Researcher: What surface does this minibinder cover on its target, a DsrE family protein from a Chloroflexota bacterium?

Target: MKDSILFLINSQPASPNAARAFESALTLRADGHPITLFLLQDAVLTGLKGEGSQAGMLMGHIQCKGISVYALGEDLAMRGFTQTNLRDGICIADYAQMVDLFETHTRVIGAL

Starting binder: MTLKEKVKKLVKEYQEENGLNEMEKKDVKKVENILIQIGKKSGGRLTDEEFLSVVIIIASHVFSKALA

Predicted starting complex, target first:
């Protein structure tokens, strides 16, 4: 069984770190790993409809490849956004739901 | 070392490295509690390197919000 991998992403969409993390997730998904992305801080902006950064453009690919995407709700709310602003299929989550993901994933990548 | 002791050590080290020694106790406790729950839920499967990256992300996240 391939490791399931949880990515924690806190970099804003225009950051090269965000683009590299999303590309790594796509590569590992293509290699057969179950992948989940959890977006927090400025990374929640990557999930917005119409985000024009490289990371935002990759988000459609990510969802198409069956990668689960979560965004921290309080970080969205602090920035003035709700579910209607997010791409369809992105789940808003709280800290408790983030913590629960550590139970169902064998590896974690903190994409700083 | 217990999970609680490991978390307190790593958070203190993060604070020292980033000049955050004067963060309020409530915010430090929030970071510690989240990390302790993560440690429990992961059941010891995370390497030290993986756990350190989680510490950095969670501490940065909570402390940045507390200072904003």
């Amino acid at each position: 069984m391939k490791d399931s991998i949880l990515f924690l992403i806190n970099s804003q969409p225009a950051s090269p770190n965000a683009a590299r993390a999303f590309e790594s997730a796509l590569t590992l998904r293509a290699d057969g790993h179950p992948i989940t992305l959890f977006l927090l801080q400025d990374a929640v902006l990557t999930g917005l409809k119409g985000e024009g950064s490289q990371a935002g453009m990759l988000m459609g690919h990510i969802q198409c490849k069956g990668i689960s995407v979560y965004a921290l709700g309080e970080d969205l709310a602090m920035r003035g956004f709700t579910q209607t602003n997010l791409r369809d299929g992105i789940c808003i989550a709280d800290y408790a739901q983030m913590v629960d993901l550590f139970e169902t994933h064998t590896r974690v990548i903190g994409a700083l | 070392m217990t999970l609680k002791e490991k978390v307190k050590k790593l958070v203190k080290e993060y604070q020292e490295e980033n000049g955050l020694n004067e963060m309020e106790k409530k915010d430090v406790k929030k970071v510690e509690n989240i990390l302790i729950q993560i440690g429990k839920k992961s059941g010891g499967r995370l390497t030290d390197e993986e756990f350190l990256s989680v510490v950095i992300i969670i501490a940065s996240h909570v402390f940045s919000k507390a200072l904003a």

Modeller: It covers a hydrophobic patch of target strands and helices, including L8, L40, Y95, M98, V99 and F102, bordered by acidic E74, D75, D100 and E103. All structures and outcomes here are computed predictions, and real binding may differ.

Researcher: I'll name binder substitutions, then the target residues they concern. What about I38T+S53E? I38 rests against V99 and F102, while S53 grazes G110.

Modeller: That is a far poorer predicted binder. T38 retains only F102, although E53 hydrogen-bonds to the G110 backbone. Lost hydrophobic packing or the added charge could be responsible.

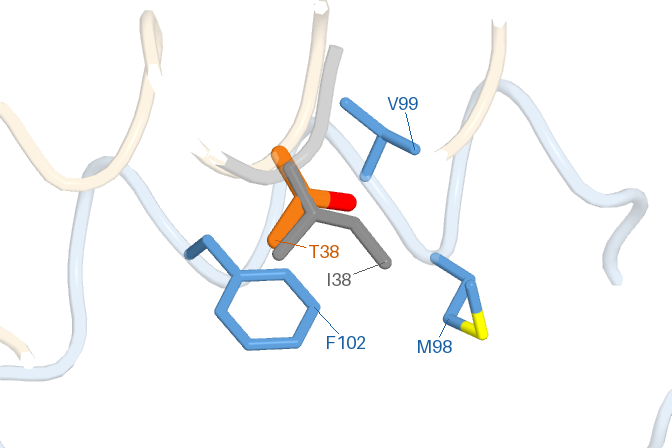
I38T, with the old side chain gray, the new one orange, and target M98, V99 and F102 blue. Only one of the repeated predictions is pictured each time, with dashes for its possible hydrogen bonds; the text follows the consensus of the predictions, so the two can differ.

Researcher: And K41Y+L46F? K41 touches V99 and forms salt bridges with D100 and E103; loop residue L46 meets F102 and V108.

Modeller: The result is a much poorer predicted binder. It docks differently, with Y41 against L8, I109 and G110, and F46 against target Q41. Removing the salt bridges may release the original arrangement.

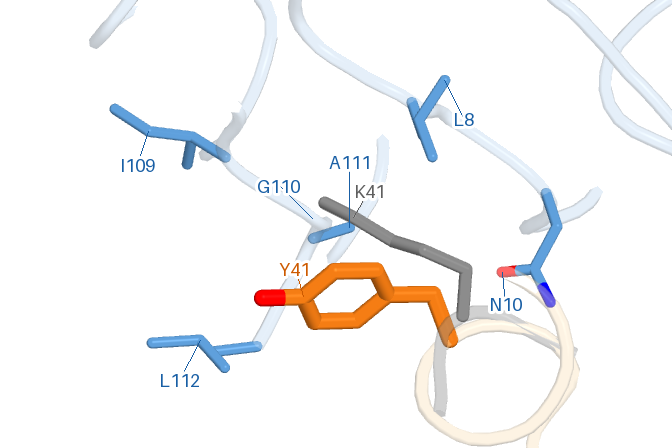
K41Y near target L8, N10, I109 and G110, with the binders overlaid.

Researcher: In E22G+V54A, E22 has no stable partner, while V54, in helix 3, contacts L8 and F102.

Modeller: This makes a far poorer predicted binder. Neither new residue holds a contact, and binder I57 and H61 lose target L40. Alanine probably underfills the hydrophobic patch, though glycine may also loosen its loop.

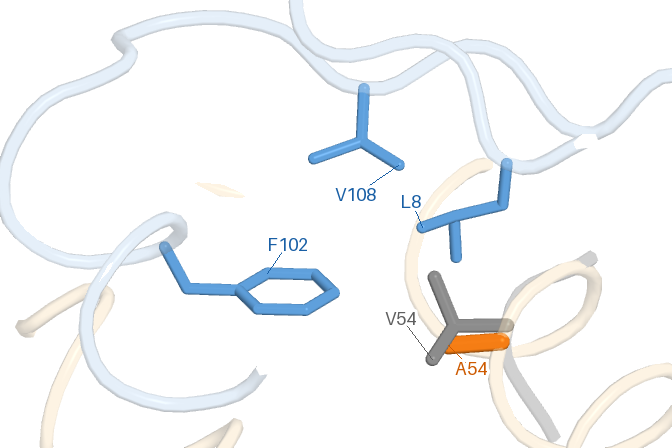
V54A beside target L8, F102 and V108.

Researcher: What of V54F+H61L? V54 covers L8 and F102; H61 touches L40, Q41 and L72 and hydrogen-bonds to Y95.

Modeller: It is a much poorer predicted binder. F54 adds V108, but binder L46 loses its packing, and L61 cannot hydrogen-bond to Y95. Crowding and the missing bond are both plausible causes.

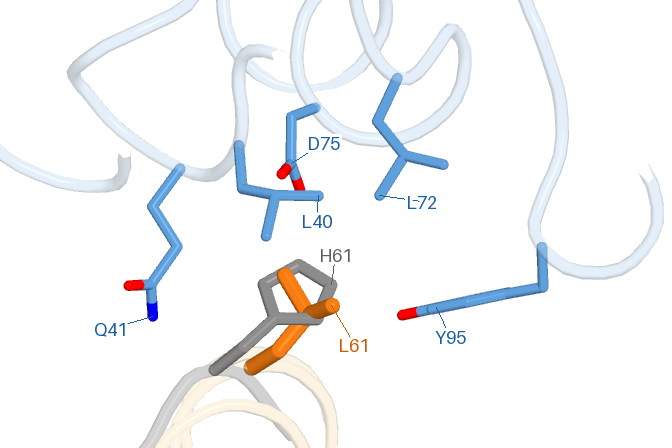
H61L among target L40, Q41, L72 and Y95.

Researcher: L46I+I57P changes the loop contact with F102 and V108, and the helix 3 contact with L8, L40, G110 and L112.

Modeller: A far poorer predicted binder results, with no reliable placement on the target. Proline likely disrupts the helix.

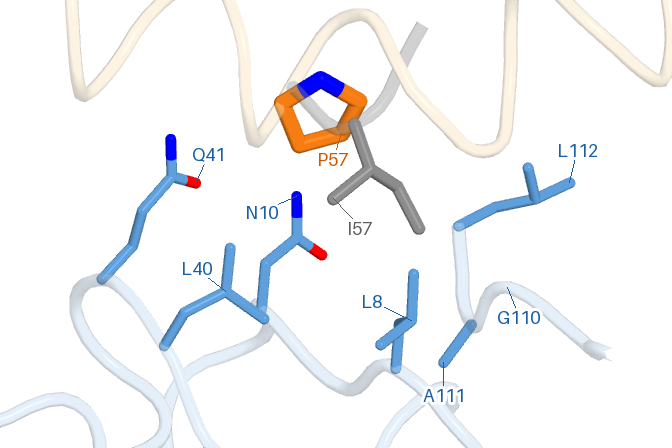
I57P with target L8, L40, G110 and L112.

Researcher: How about K30E+V54E? K30 lies against Y95, and V54 against L8 and F102.

Modeller: That gives a much poorer predicted binder, whose docking is uncertain. Burying a carboxylate at position 54 is the likely difficulty.

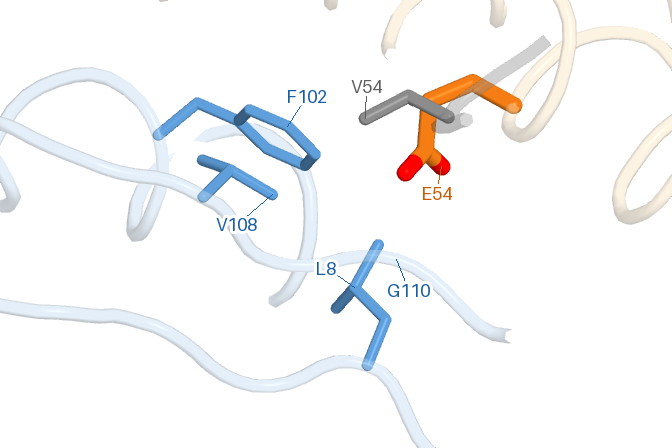
V54E near target L8, F102 and V108.

Researcher: And I34L+I57F? I34 touches Y95, while I57 spans L8, L40, G110 and L112.

Modeller: This is a better predicted binder and becomes the parent for subsequent steps. L34 keeps Y95, and F57 adds I9 and N10 to the old contacts. The ring may cover this surface more fully, but neither substitution is tested alone.

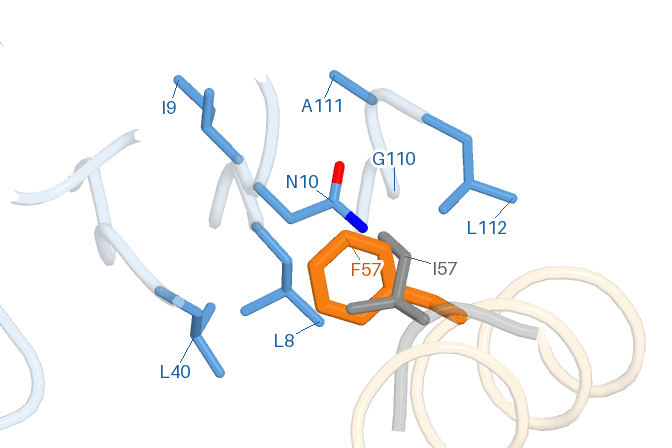
I57F among target L8, I9, N10, L40 and L112.

Researcher: From that parent, what does K41R+H61F do? K41 pairs with D100 and E103; H61 now hydrogen-bonds to target Q41 and Y95.

Modeller: It yields a far poorer predicted binder. R41 preserves both salt bridges, whereas F61 packs without hydrogen bonds, suggesting that position 61 needs polarity.

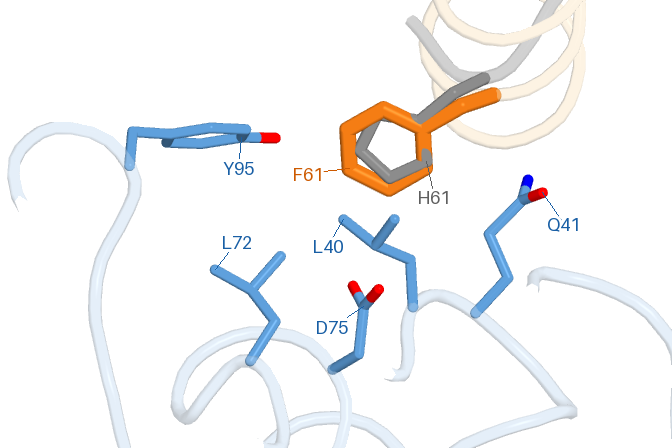
H61F beside target Q41, L72, D75 and Y95.

Researcher: In K41H+E50I, both original residues form salt bridges: K41 with D100 and E103, and E50 with R107.

Modeller: The variant is a much poorer predicted binder, lacking a dependable pose. Losing charge pairing at two sites probably removes anchorage.

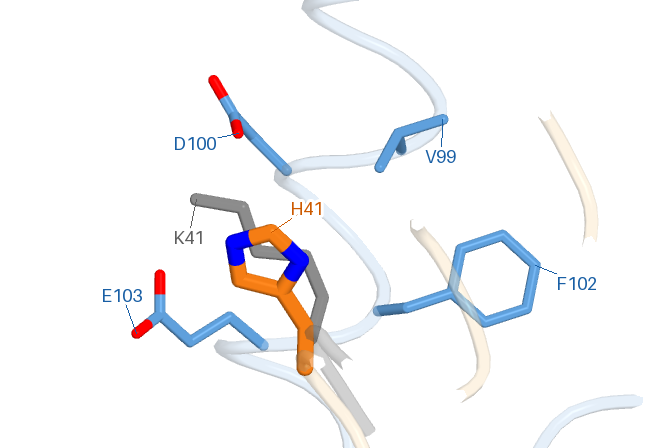
K41H overlaid on the parent's pose, near target V99, D100, F102 and E103.

Researcher: What about R45L+H61M? Loop residue R45 hydrogen-bonds to the backbone of F102 and E103, and H61 bonds to target Q41 and Y95.

Modeller: This too is a far poorer predicted binder, and its position is unresolved. Neither hydrophobic side chain can replace those bonds, which may explain the loss.

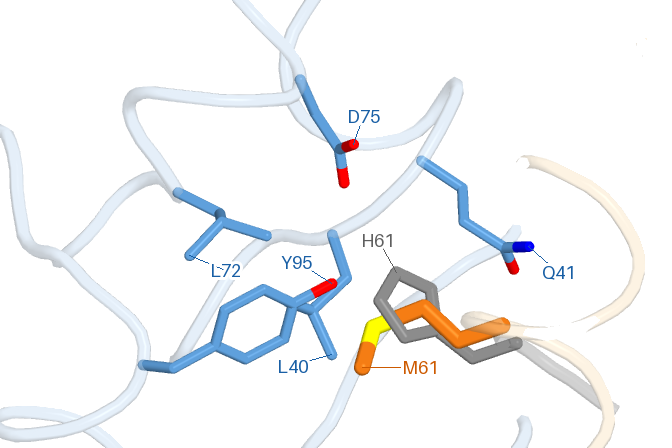
H61M with target L40, Q41, D75 and Y95.

Researcher: And F57V+H61N? F57 covers L8, I9, N10, L40, G110 and L112, while H61 bonds to target Q41 and Y95.

Modeller: The pair makes a better predicted binder, the new parent. V57 touches L8, L40, G110 and A111; N61 hydrogen-bonds to D75 and Y95. Binder R45 also gains a bond to the target H105 backbone. The smaller side chains may together seat the helix better while keeping position 61 polar.

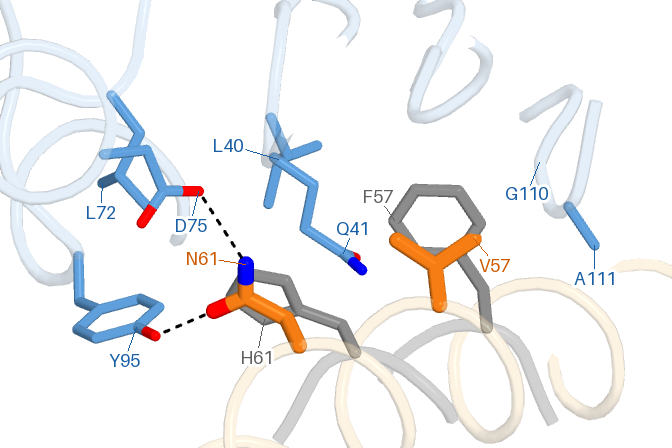
F57V+H61N among target L40, Q41, D75, Y95, G110 and A111.

Researcher: How does V54M+V57H fare? V54 meets L8 and F102, and V57 meets L8, L40, G110 and A111.

Modeller: It is a much poorer predicted binder. The pose shifts: M54 moves to M98, H57 bonds to D75, and binder K41 loses its D100 salt bridge. A longer side chain and a polar ring may fit the valines' sites badly.

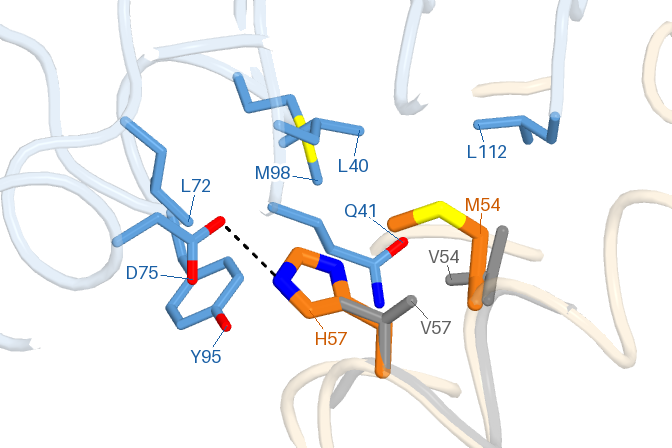
V54M+V57H near target L40, D75, Y95 and M98, with the binders overlaid.

Researcher: Consider L46P+K65R. L46 touches F102 and V108; K65 pairs with E74 and D75 and contacts M78 and Y95.

Modeller: Predicted binding is about unchanged, so the parent stays. P46 keeps only V108, while R65 retains lysine's partners, presumably because it preserves the charge and reach.

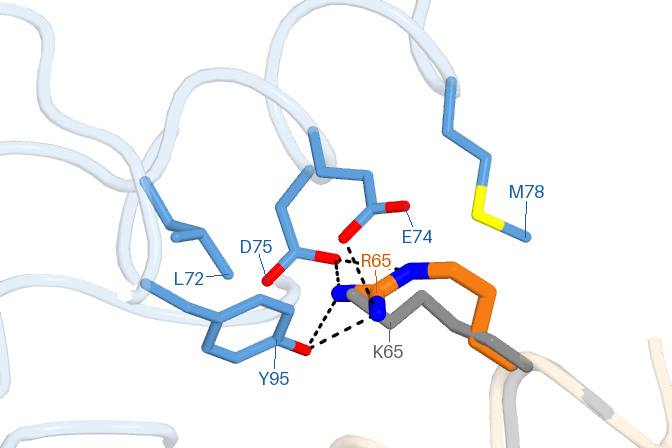
K65R beside target E74, D75, M78 and Y95.

Researcher: And T47S+V57I? T47 brushes R107, and V57 sits on L8, L40, G110 and A111.

Modeller: That is a comparable predicted binder and is not kept. S47 has no lasting contact; I57 touches L8, G110 and L112. Either branched hydrophobic residue seems acceptable here.

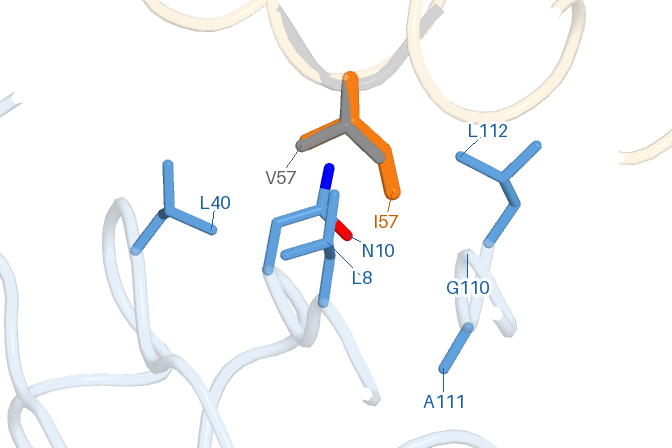
V57I with target L8, L40, G110 and L112.

Researcher: What about K41R+S53Q? K41 pairs with D100 and E103, and S53 now bonds to the G110 backbone.

Modeller: Predicted binding stays roughly level, leaving the parent in place. Both replacements preserve those interactions. Tolerance of arginine here points toward H61F as the trouble in K41R+H61F, although the parent differs.

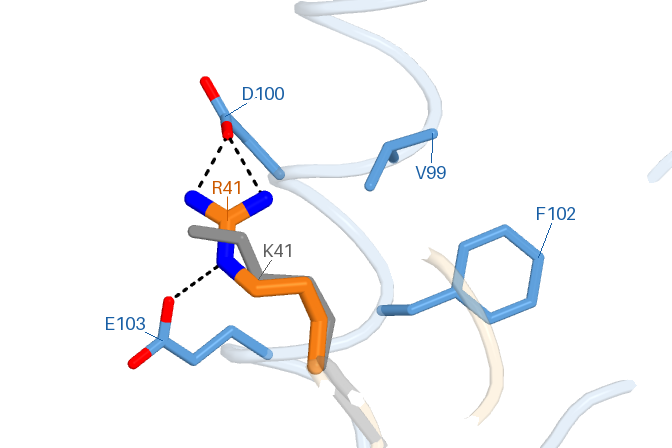
K41R near target V99, D100, F102 and E103.

Researcher: In K30E+L46A, the original residues lean on Y95 and on F102 and V108, respectively.

Modeller: It is a similar predicted binder, also not adopted. E30 only grazes Y95, and A46 only grazes V108, so the old contacts appear dispensable. That supports V54E as the problem in K30E+V54E.

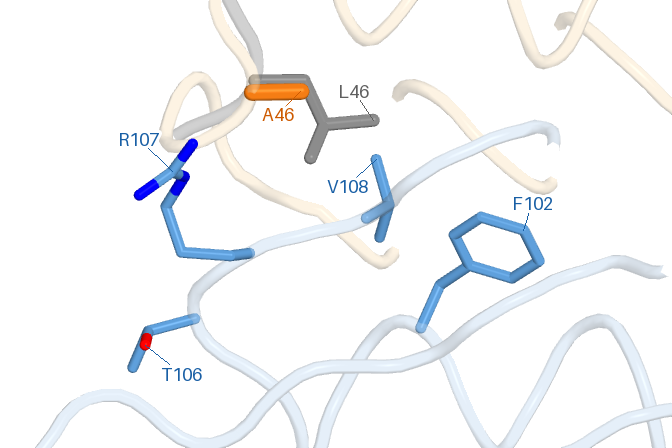
L46A beside target F102, T106, R107 and V108.

Researcher: And K30L+I38V? K30 touches Y95, while I38 touches V99 and F102.

Modeller: There is little change in predicted binding, and the parent remains. L30 has no steady partner, and V38 keeps only F102. T38 does likewise, so losing V99 alone seems not to explain the I38T+S53E result.

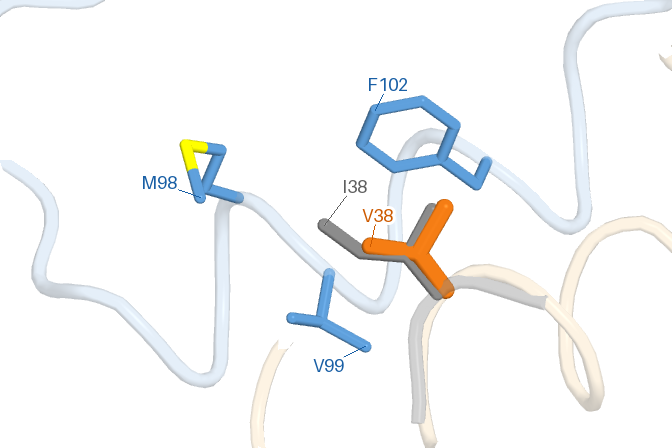
I38V with target M98, V99 and F102.

Researcher: Which design comes out best overall?

Modeller: The one carrying I34L+I57V+H61N, a better predicted binder than the start, with a confidently modelled interface.

Its sequence is: MTLKEKVKKLVKEYQEENGLNEMEKKDVKKVENLLIQIGKKSGGRLTDEEFLSVVIVIASNVFSKALA

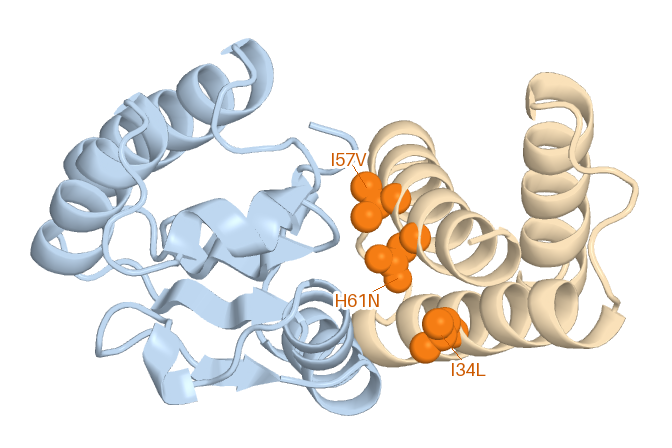
The whole complex, with the target pale blue, the binder pale orange, and the I34L+I57V+H61N side chains as orange spheres.

Researcher: What does this target want from a binder?

Modeller: The predictions favor a hydrophobic center with polar anchors, though paired substitutions leave individual roles inferred. On the binder, that means valine at 54 against target L8 and F102, a hydrophobic residue at 57, and a hydrogen-bonding residue at 61, with V57 and N61 the favored combination. L34, I38 and I58 cover target Y95, V99, F102 and M98.

Around them, lysine or arginine at binder positions 41 and 65 meets the target's acidic pairs, R45 bonds to its backbone, and E50 pairs with its R107. Binder positions 30 and 46 look more permissive. The predictions argue against shrinking, enlarging or charging position 54, placing proline or histidine at 57, making 61 hydrophobic, or removing the positive charge at 41.